# Reshaping a minibinder's interface with a MarR family regulator

The target is a MarR family winged helix-turn-helix transcriptional regulator from Salinisphaera, or possibly one domain of it. The site is helical, combining hydrophobic side chains with several arginines and histidines.

Target sequence: MSTQAPKTDCTHLKLQCLNRIINRHYDSHLAESGMKSSQFALLSHIVALEPVRPSDLAHRLHLDNSTITRTLHTLRQRDWVRMVAGHDARSRHIEITDLGRSRLRRARRHWQHAQRSLAAQMNASEMLQLHALLDRFTQTLDAETVS

Starting binder, 70 residues: MEREELRRILRKFARKFGLEGVNVENPDEARLFARYLRTNPPYIEFEDDEDFSDFKKFQQLSDDVDEILQ

Modelled complex:
Amino acid sequence: MSTQAPKTDCTHLKLQCLNRIINRHYDSHLAESGMKSSQFALLSHIVALEPVRPSDLAHRLHLDNSTITRTLHTLRQRDWVRMVAGHDARSRHIEITDLGRSRLRRARRHWQHAQRSLAAQMNASEMLQLHALLDRFTQTLDAETVS
Amino acid sequence: MEREELRRILRKFARKFGLEGVNVENPDEARLFARYLRTNPPYIEFEDDEDFSDFKKFQQLSDDVDEILQ
Repeated sequence: MSTQAPKTDCTHLKLQCLNRIINRHYDSHLAESGMKSSQFALLSHIVALEPVRPSDLAHRLHLDNSTITRTLHTLRQRDWVRMVAGHDARSRHIEITDLGRSRLRRARRHWQHAQRSLAAQMNASEMLQLHALLDRFTQTLDAETVS
Repeated sequence: MEREELRRILRKFARKFGLEGVNVENPDEARLFARYLRTNPPYIEFEDDEDFSDFKKFQQLSDDVDEILQ
């Protein structure tokens, strides 16, 4: 019989639990492409922003620099991205390689299946309403991005 | 005219996101998807110049979506 106070359903815990469930869903679909959902998300942002500094990616994705560094290291080892040096030694930028672009296109087909599968369990309208709420939460709570 | 062009564009990109269930003939659903697409999610795939041109057309119309879809 438990004597511990149970964890409550606060906003933070609900989001963590949902994130774990959604990550498993997308990772299960992306596994056949050889890419994790976190790698797919980072690579997709690199394509949209390239050439981009690692610190700007970290800021854009609300990730700490250590997380960005570890994930970029893996992408570089797979030759999916490369470092592009600027004019001086301090300028380091990330670009996608041709191999990375090819792997992203393959993974995107599996990502589309993950989207479609999730939409079948919910309806597309509810998914889009959730996206709008998440965007509003992020914008409201992220004073550093807005300011 | 602008309504049909916007609906065609929204339908194209809904397919690209695996959201074929969106009914672009329903103004509320079309507005929700237009809002999603307006955030310029990095997962958009431009397979050819026509995709890019259609997205640019959407961007030109996006400030007036509520008016167009009435």

The binder initially engages the site through its first two helices and their adjoining loops. Each candidate mutates the incumbent, the best binder so far, and is compared with it. All structures and outcomes here are computed predictions, not laboratory measurements.

## 1. L19F, E20H, V22L

In the loop after helix 1, L19 rests on target M127, E20 forms a salt bridge with target R116, and V22 grazes target A124 and L128. Predicted binding is weaker, and no reliable pose emerges. Lost charge pairing or a crowded loop could be responsible.

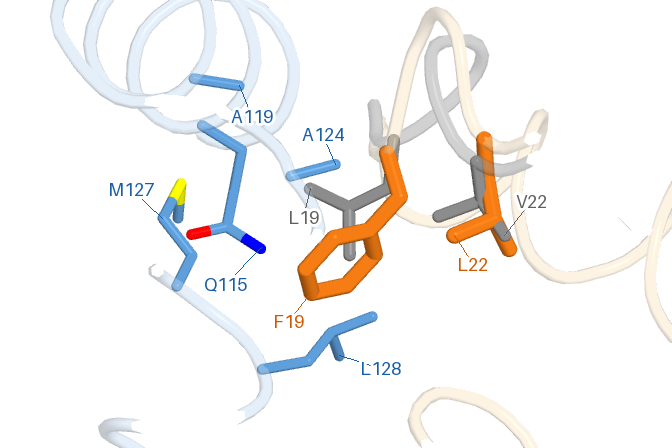
L19F and V22L overlaid on the incumbent's pose near target A124, M127 and L128, with old side chains gray, new ones orange and target residues blue. These views use one predicted model apiece and draw its polar contacts as dashes; the text goes by what most predictions agree on, which may be fewer bonds.

## 2. L32Y, P42D, I44A

On helix 2, L32 lies against target L128 and Q129, and P42 against target H45; loop residue I44 skims target R108. The candidate is far inferior by the score and cannot be placed confidently. Polar groups may suit the two packing positions poorly.

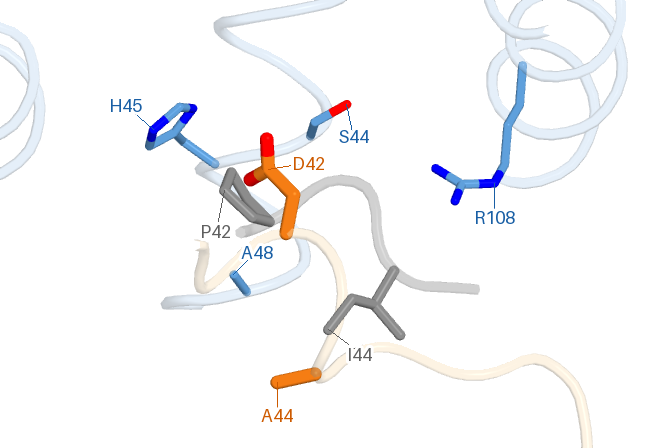
P42D and I44A overlaid on the incumbent's pose near target S44, H45 and R108.

## 3. R35H, P42M, D63S

R35 contacts target A132 and P42 target H45, while D63, on helix 3, has no consistent partner. Predicted binding is stronger, making this the incumbent.

H35 keeps A132 and adds a hydrogen bond to target D135. M42 spreads across target H45, A48 and L49, and S63 stays uninvolved. Binder Y36 and T39 gain hydrogen bonds to target Q115 and H131, respectively. Both methionine's flexible reach and the new polar contacts plausibly help.

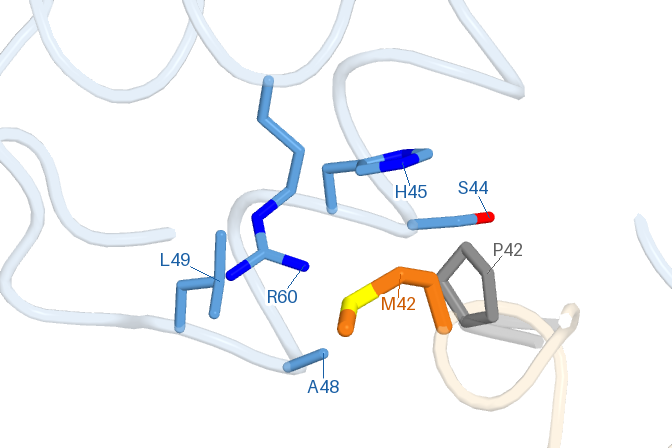
P42M beside target H45, A48 and L49.

## 4. R15F, K16R, N40E

On helix 1, R15 brushes target Q112 and R116, and K16 makes a backbone hydrogen bond to Q112. Binder N40 grazes target H131. Predicted binding is much weaker.

F15 and R16 preserve their contacts, but E40 has no steady partner. Binder T39 loses its bond to H131, Y43 its packing on target A41, and E45 a salt bridge to target R109. The damage may therefore center on the end of helix 2.

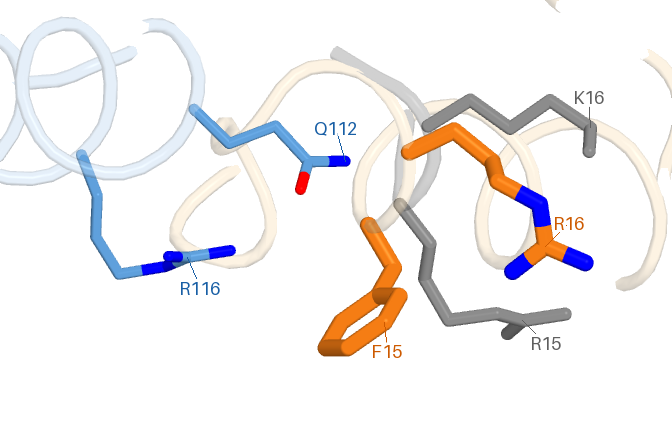
K16R and R15F beside target Q112 and R116.

## 5. L37F, D64N, V65I

L37 on helix 2 and D64 and V65 on helix 3 all lack persistent target contacts. The candidate is superior by the score and becomes the incumbent.

The replacements also stay off the interface. However, binder R15 gains a backbone hydrogen bond to target R116, and N40 bonds to target H131. M42 trades target H45 and L49 for S44, while Y43 leaves target A41. I suspect an indirect effect on how the helices sit.

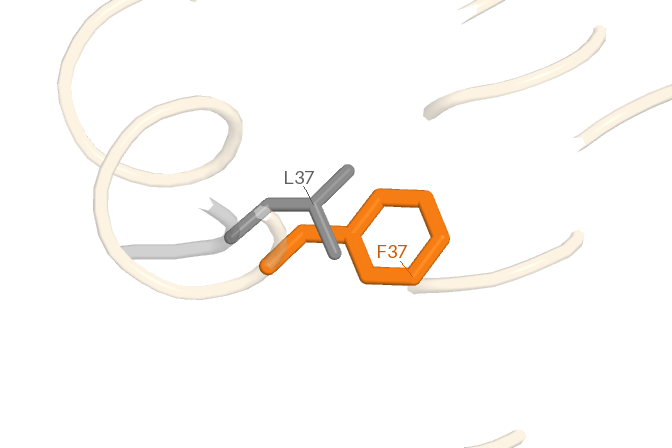
L37F, with no target residue near enough to draw.

## 6. L32F, F33I, Y43V

Binder L32 and F33 share target L128, and Y43 nestles against target F40, H45 and W111. Predicted binding is far weaker, with no dependable pose. Both hydrophobic patches change at once, and valine probably cannot fill the space tyrosine occupied.

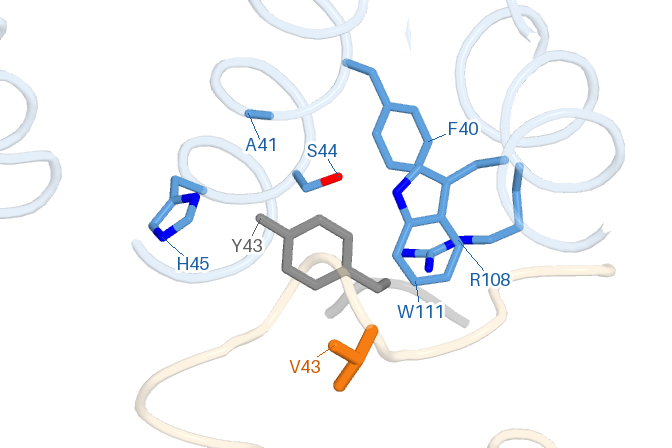
Y43V among target F40, H45 and W111.

## 7. F17Y, E20F, E45K

Binder F17 leans on target W111 and bonds through its backbone to target Q115. E20 pairs with target R116, and loop residue E45 with target R105 and R108. The result is far inferior by the score, its placement uncertain. Removing both acids and putting lysine beside arginines is a likely cause.

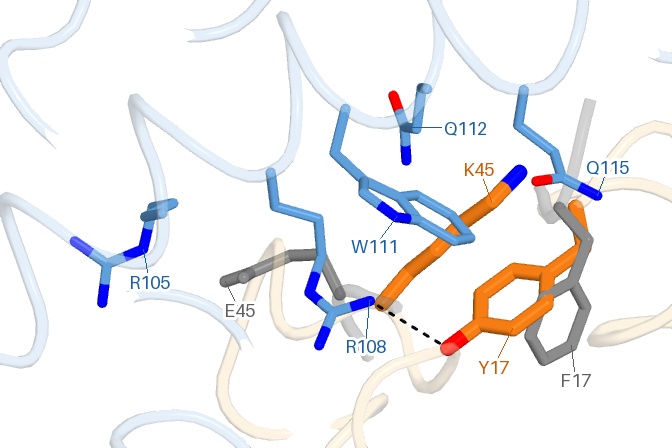
E45K and F17Y near target R105, R108 and W111.

## 8. Y36K, M42F, E45D

Y36 covers target L128 and H131 and bonds to target Q115. M42 touches target S44 and makes a backbone bond to target R108, which E45 also engages, along with R105. Predicted binding is much weaker, and the pose is unresolved. Lysine lacks tyrosine's broad packing face, though the stiffer F42 or shorter D45 could also matter.

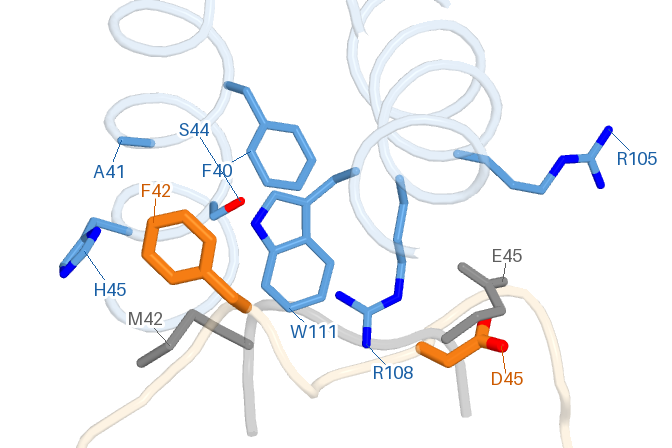
M42F and E45D near target S44, R105 and R108.

## 9. L19A, L32I, E45R

L19 now only skims target M127 and its neighbors, L32 sits on target L128 and Q129, and E45 bridges target R105 and R108. By the score this is far inferior, and no trustworthy pose results. As with lysine, charge repulsion at position 45 is plausible, perhaps compounded by poorer packing at 19 and 32.

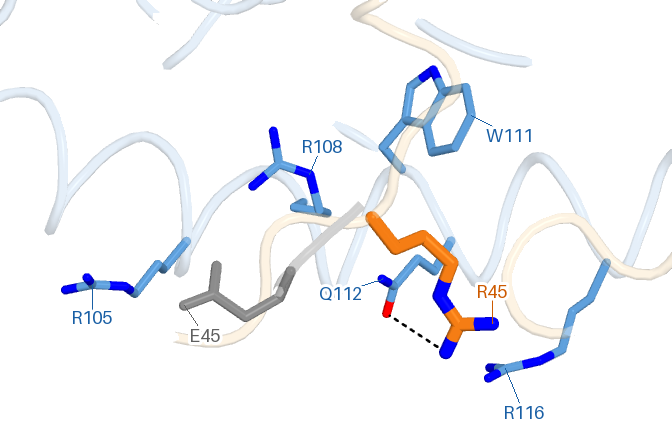
E45R near target R105 and R108.

## 10. M42S, I44V, E45D

M42 contacts target S44 and R108, I44 brushes target R108 and W111, and E45 pairs with target R105 and R108. Predicted binding is substantially weaker.

S42 touches target S44 and H45 but lacks the backbone bond, V44 only grazes R108, and D45 keeps R108 but not R105. Binder E29 and Y43 lose packing, while T39, F46 and E47 gain contacts. Shorter side chains may shift the binder into a poorer fit.

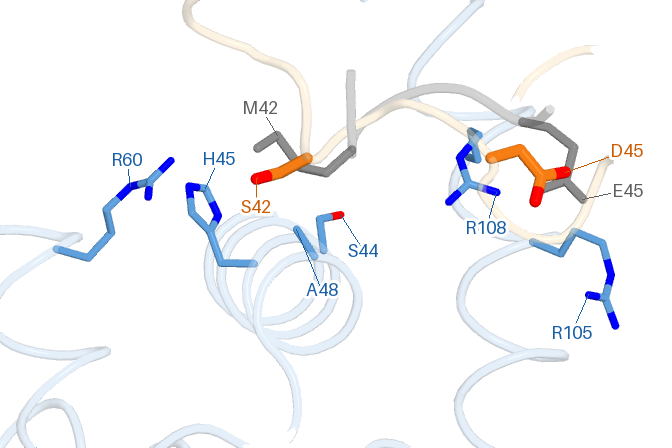
M42S and E45D near target S44, H45, R105 and R108.

## 11. G18T, L19R

Both loop residues lightly touch target Q115 and A119, and G18 also target R116. The candidate is far inferior by the score and has no convincing pose. The turn may need glycine's backbone freedom, and arginine brings positive charge near R116.

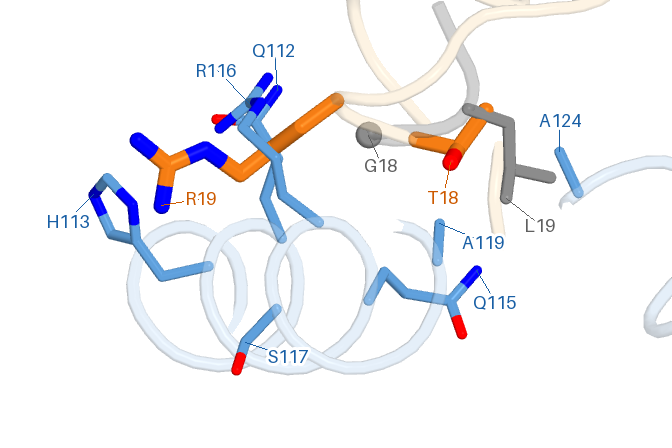
L19R and G18T overlaid on the incumbent's pose near target Q115, R116 and A119.

## 12. G18K, Y43F, I44F

G18 skims target Q112 and R116, Y43 lies against target F40, H45 and W111, and I44 grazes target R108 and W111. Predicted binding is much weaker, without a settled pose. Tyrosine's hydroxyl might matter, but losing glycine or enlarging residue 44 could equally explain it.

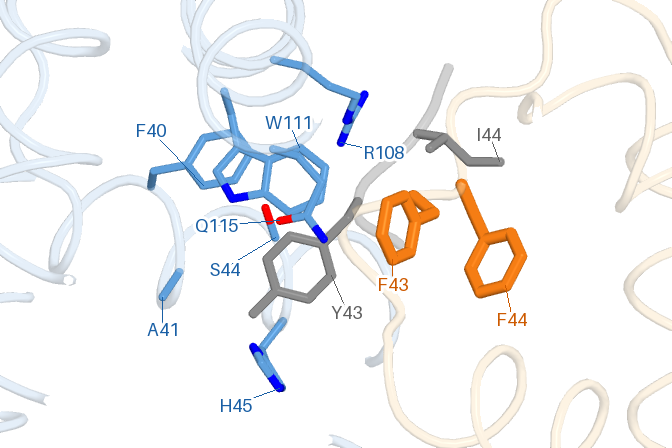
Y43F and I44F near target F40, H45, R108 and W111.

## 13. N40Q, Y43Q

Binder N40 hydrogen-bonds to target H131, and Y43 contacts target F40, H45 and W111. The pair is far inferior by the score.

Q40 finds no lasting partner, Q43 only brushes target F40, S44 and R108, and binder M42 loses its hold on S44 and R108. The ring probably anchors this end of helix 2.

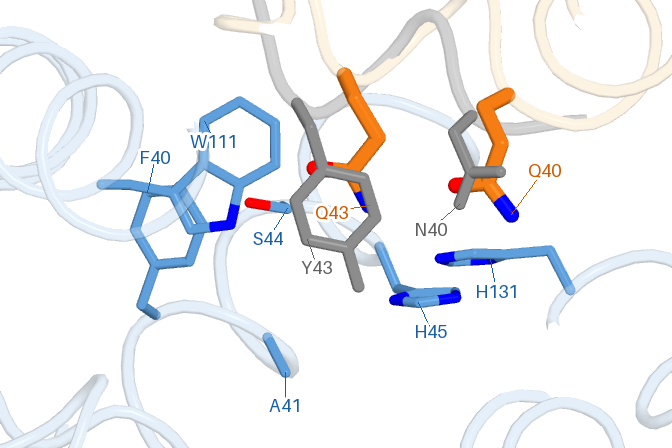
Y43Q and N40Q near target F40, W111 and H131.

## 14. N40T, E45Q

N40 bonds to target H131, while E45 forms salt bridges with target R105 and R108. Predicted binding is stronger, and both mutations enter the incumbent.

T40 only grazes H131, so that bond appears dispensable. Q45 lies along both arginines and hydrogen-bonds to R108. Binder E47 picks up a salt bridge to R105, and Y43 regains target A41. Glutamine seems to preserve glutamate's reach while a neighbor supplies the charge.

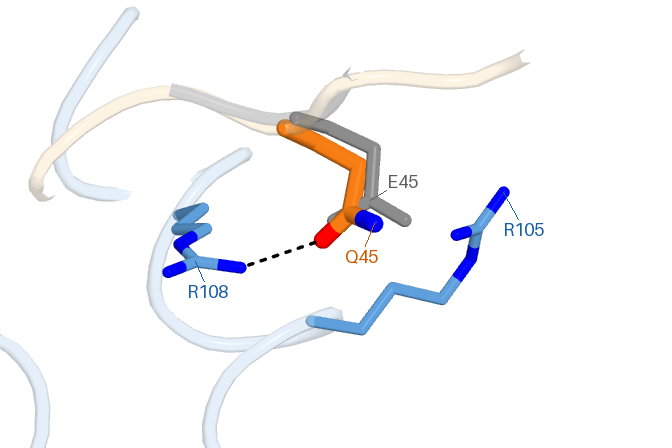
E45Q beside target R105 and R108.

## 15. E29A, Y43N, E47N

On helix 2, E29 rests on target S125 and Y43 on target F40, A41, H45 and W111; loop residue E47 pairs with target R105. This candidate is far inferior by the score, with no credible pose. Losing the ring and the salt bridge together probably undermines one end of the interface.

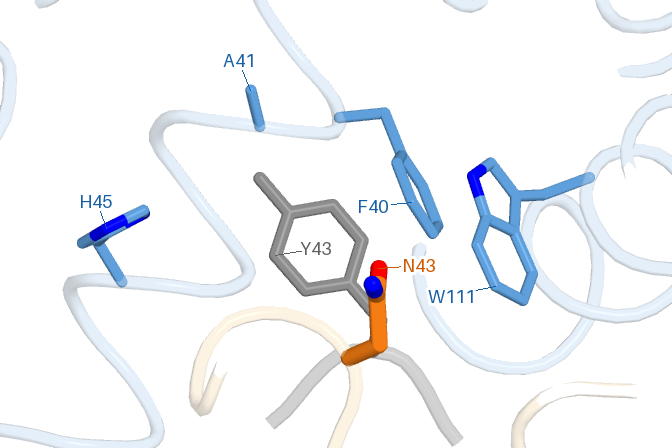
Y43N among target F40, A41, H45 and W111.

## 16. Y36W, Y43W

Y36 engages target Q115, L128 and H131, while Y43 sits among target F40, A41, H45 and W111. Predicted binding is far weaker, and the pose is indeterminate. Tryptophan may be too bulky at either position, and it lacks the hydroxyl that could bond to Q115.

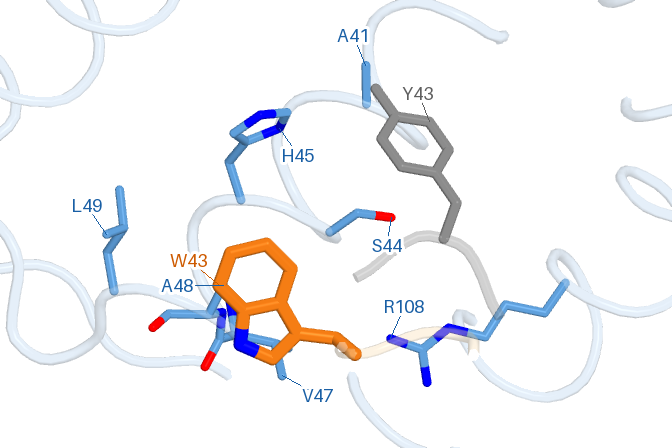
Y43W overlaid on the incumbent's pose near target A41, S44 and H45.

## 17. Q45Y, E47D

Q45 contacts target R105 and R108, and E47 pairs with R105. The score marks this as far inferior, and no secure pose appears. A rigid ring may fit the arginines poorly, or aspartate may fall short of R105.

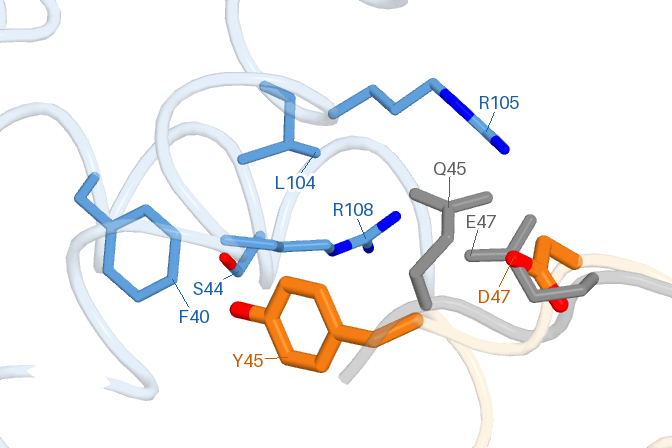
Q45Y and E47D overlaid on the incumbent's pose near target R105 and R108.

## The resulting design

Candidate 14 is the best overall, carrying R35H, L37F, N40T, P42M, E45Q, D63S, D64N and V65I. Its interface is confidently modelled, and predicted binding is far stronger than at the start.

Final binder: MEREELRRILRKFARKFGLEGVNVENPDEARLFAHYFRTTPMYIQFEDDEDFSDFKKFQQLSSNIDEILQ

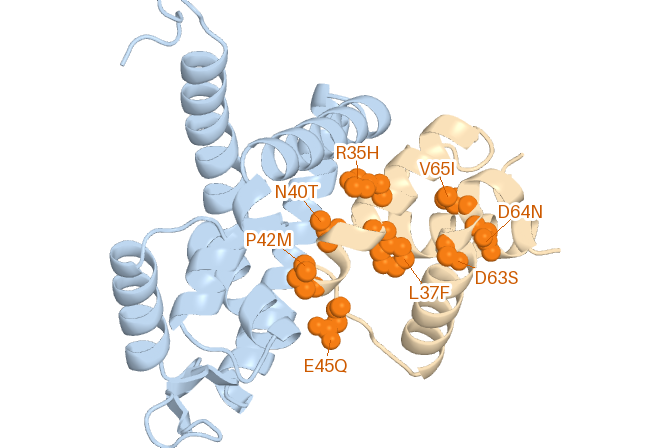
The final complex, target pale blue and binder pale orange, with mutated side chains as orange spheres.

## What this target wants

No mutation was tested alone, so individual preferences remain inferences. The predictions favor two hydrophobic anchors on the binder's helix 2: Y43 against target F40, A41, H45 and W111, and L32, F33 and Y36 around target L128. Binder F17 adds packing on W111, and flexible M42 suits the surface by target S44.

Around these, the predictions favor polar partners: binder H35 for target D135, Y36 for Q115, T39 for H131, and the end of helix 1 bonding through its backbone to Q112, Q115 and R116. The target's arginines suit long acidic or amide side chains, with binder E20 at R116, Q45 at R108 and E47 at R105.

They argue against positive charge at binder position 45, shortening the side chains that reach those arginines, and replacing G18, L19, L32 or either interface tyrosine, even with a similar residue.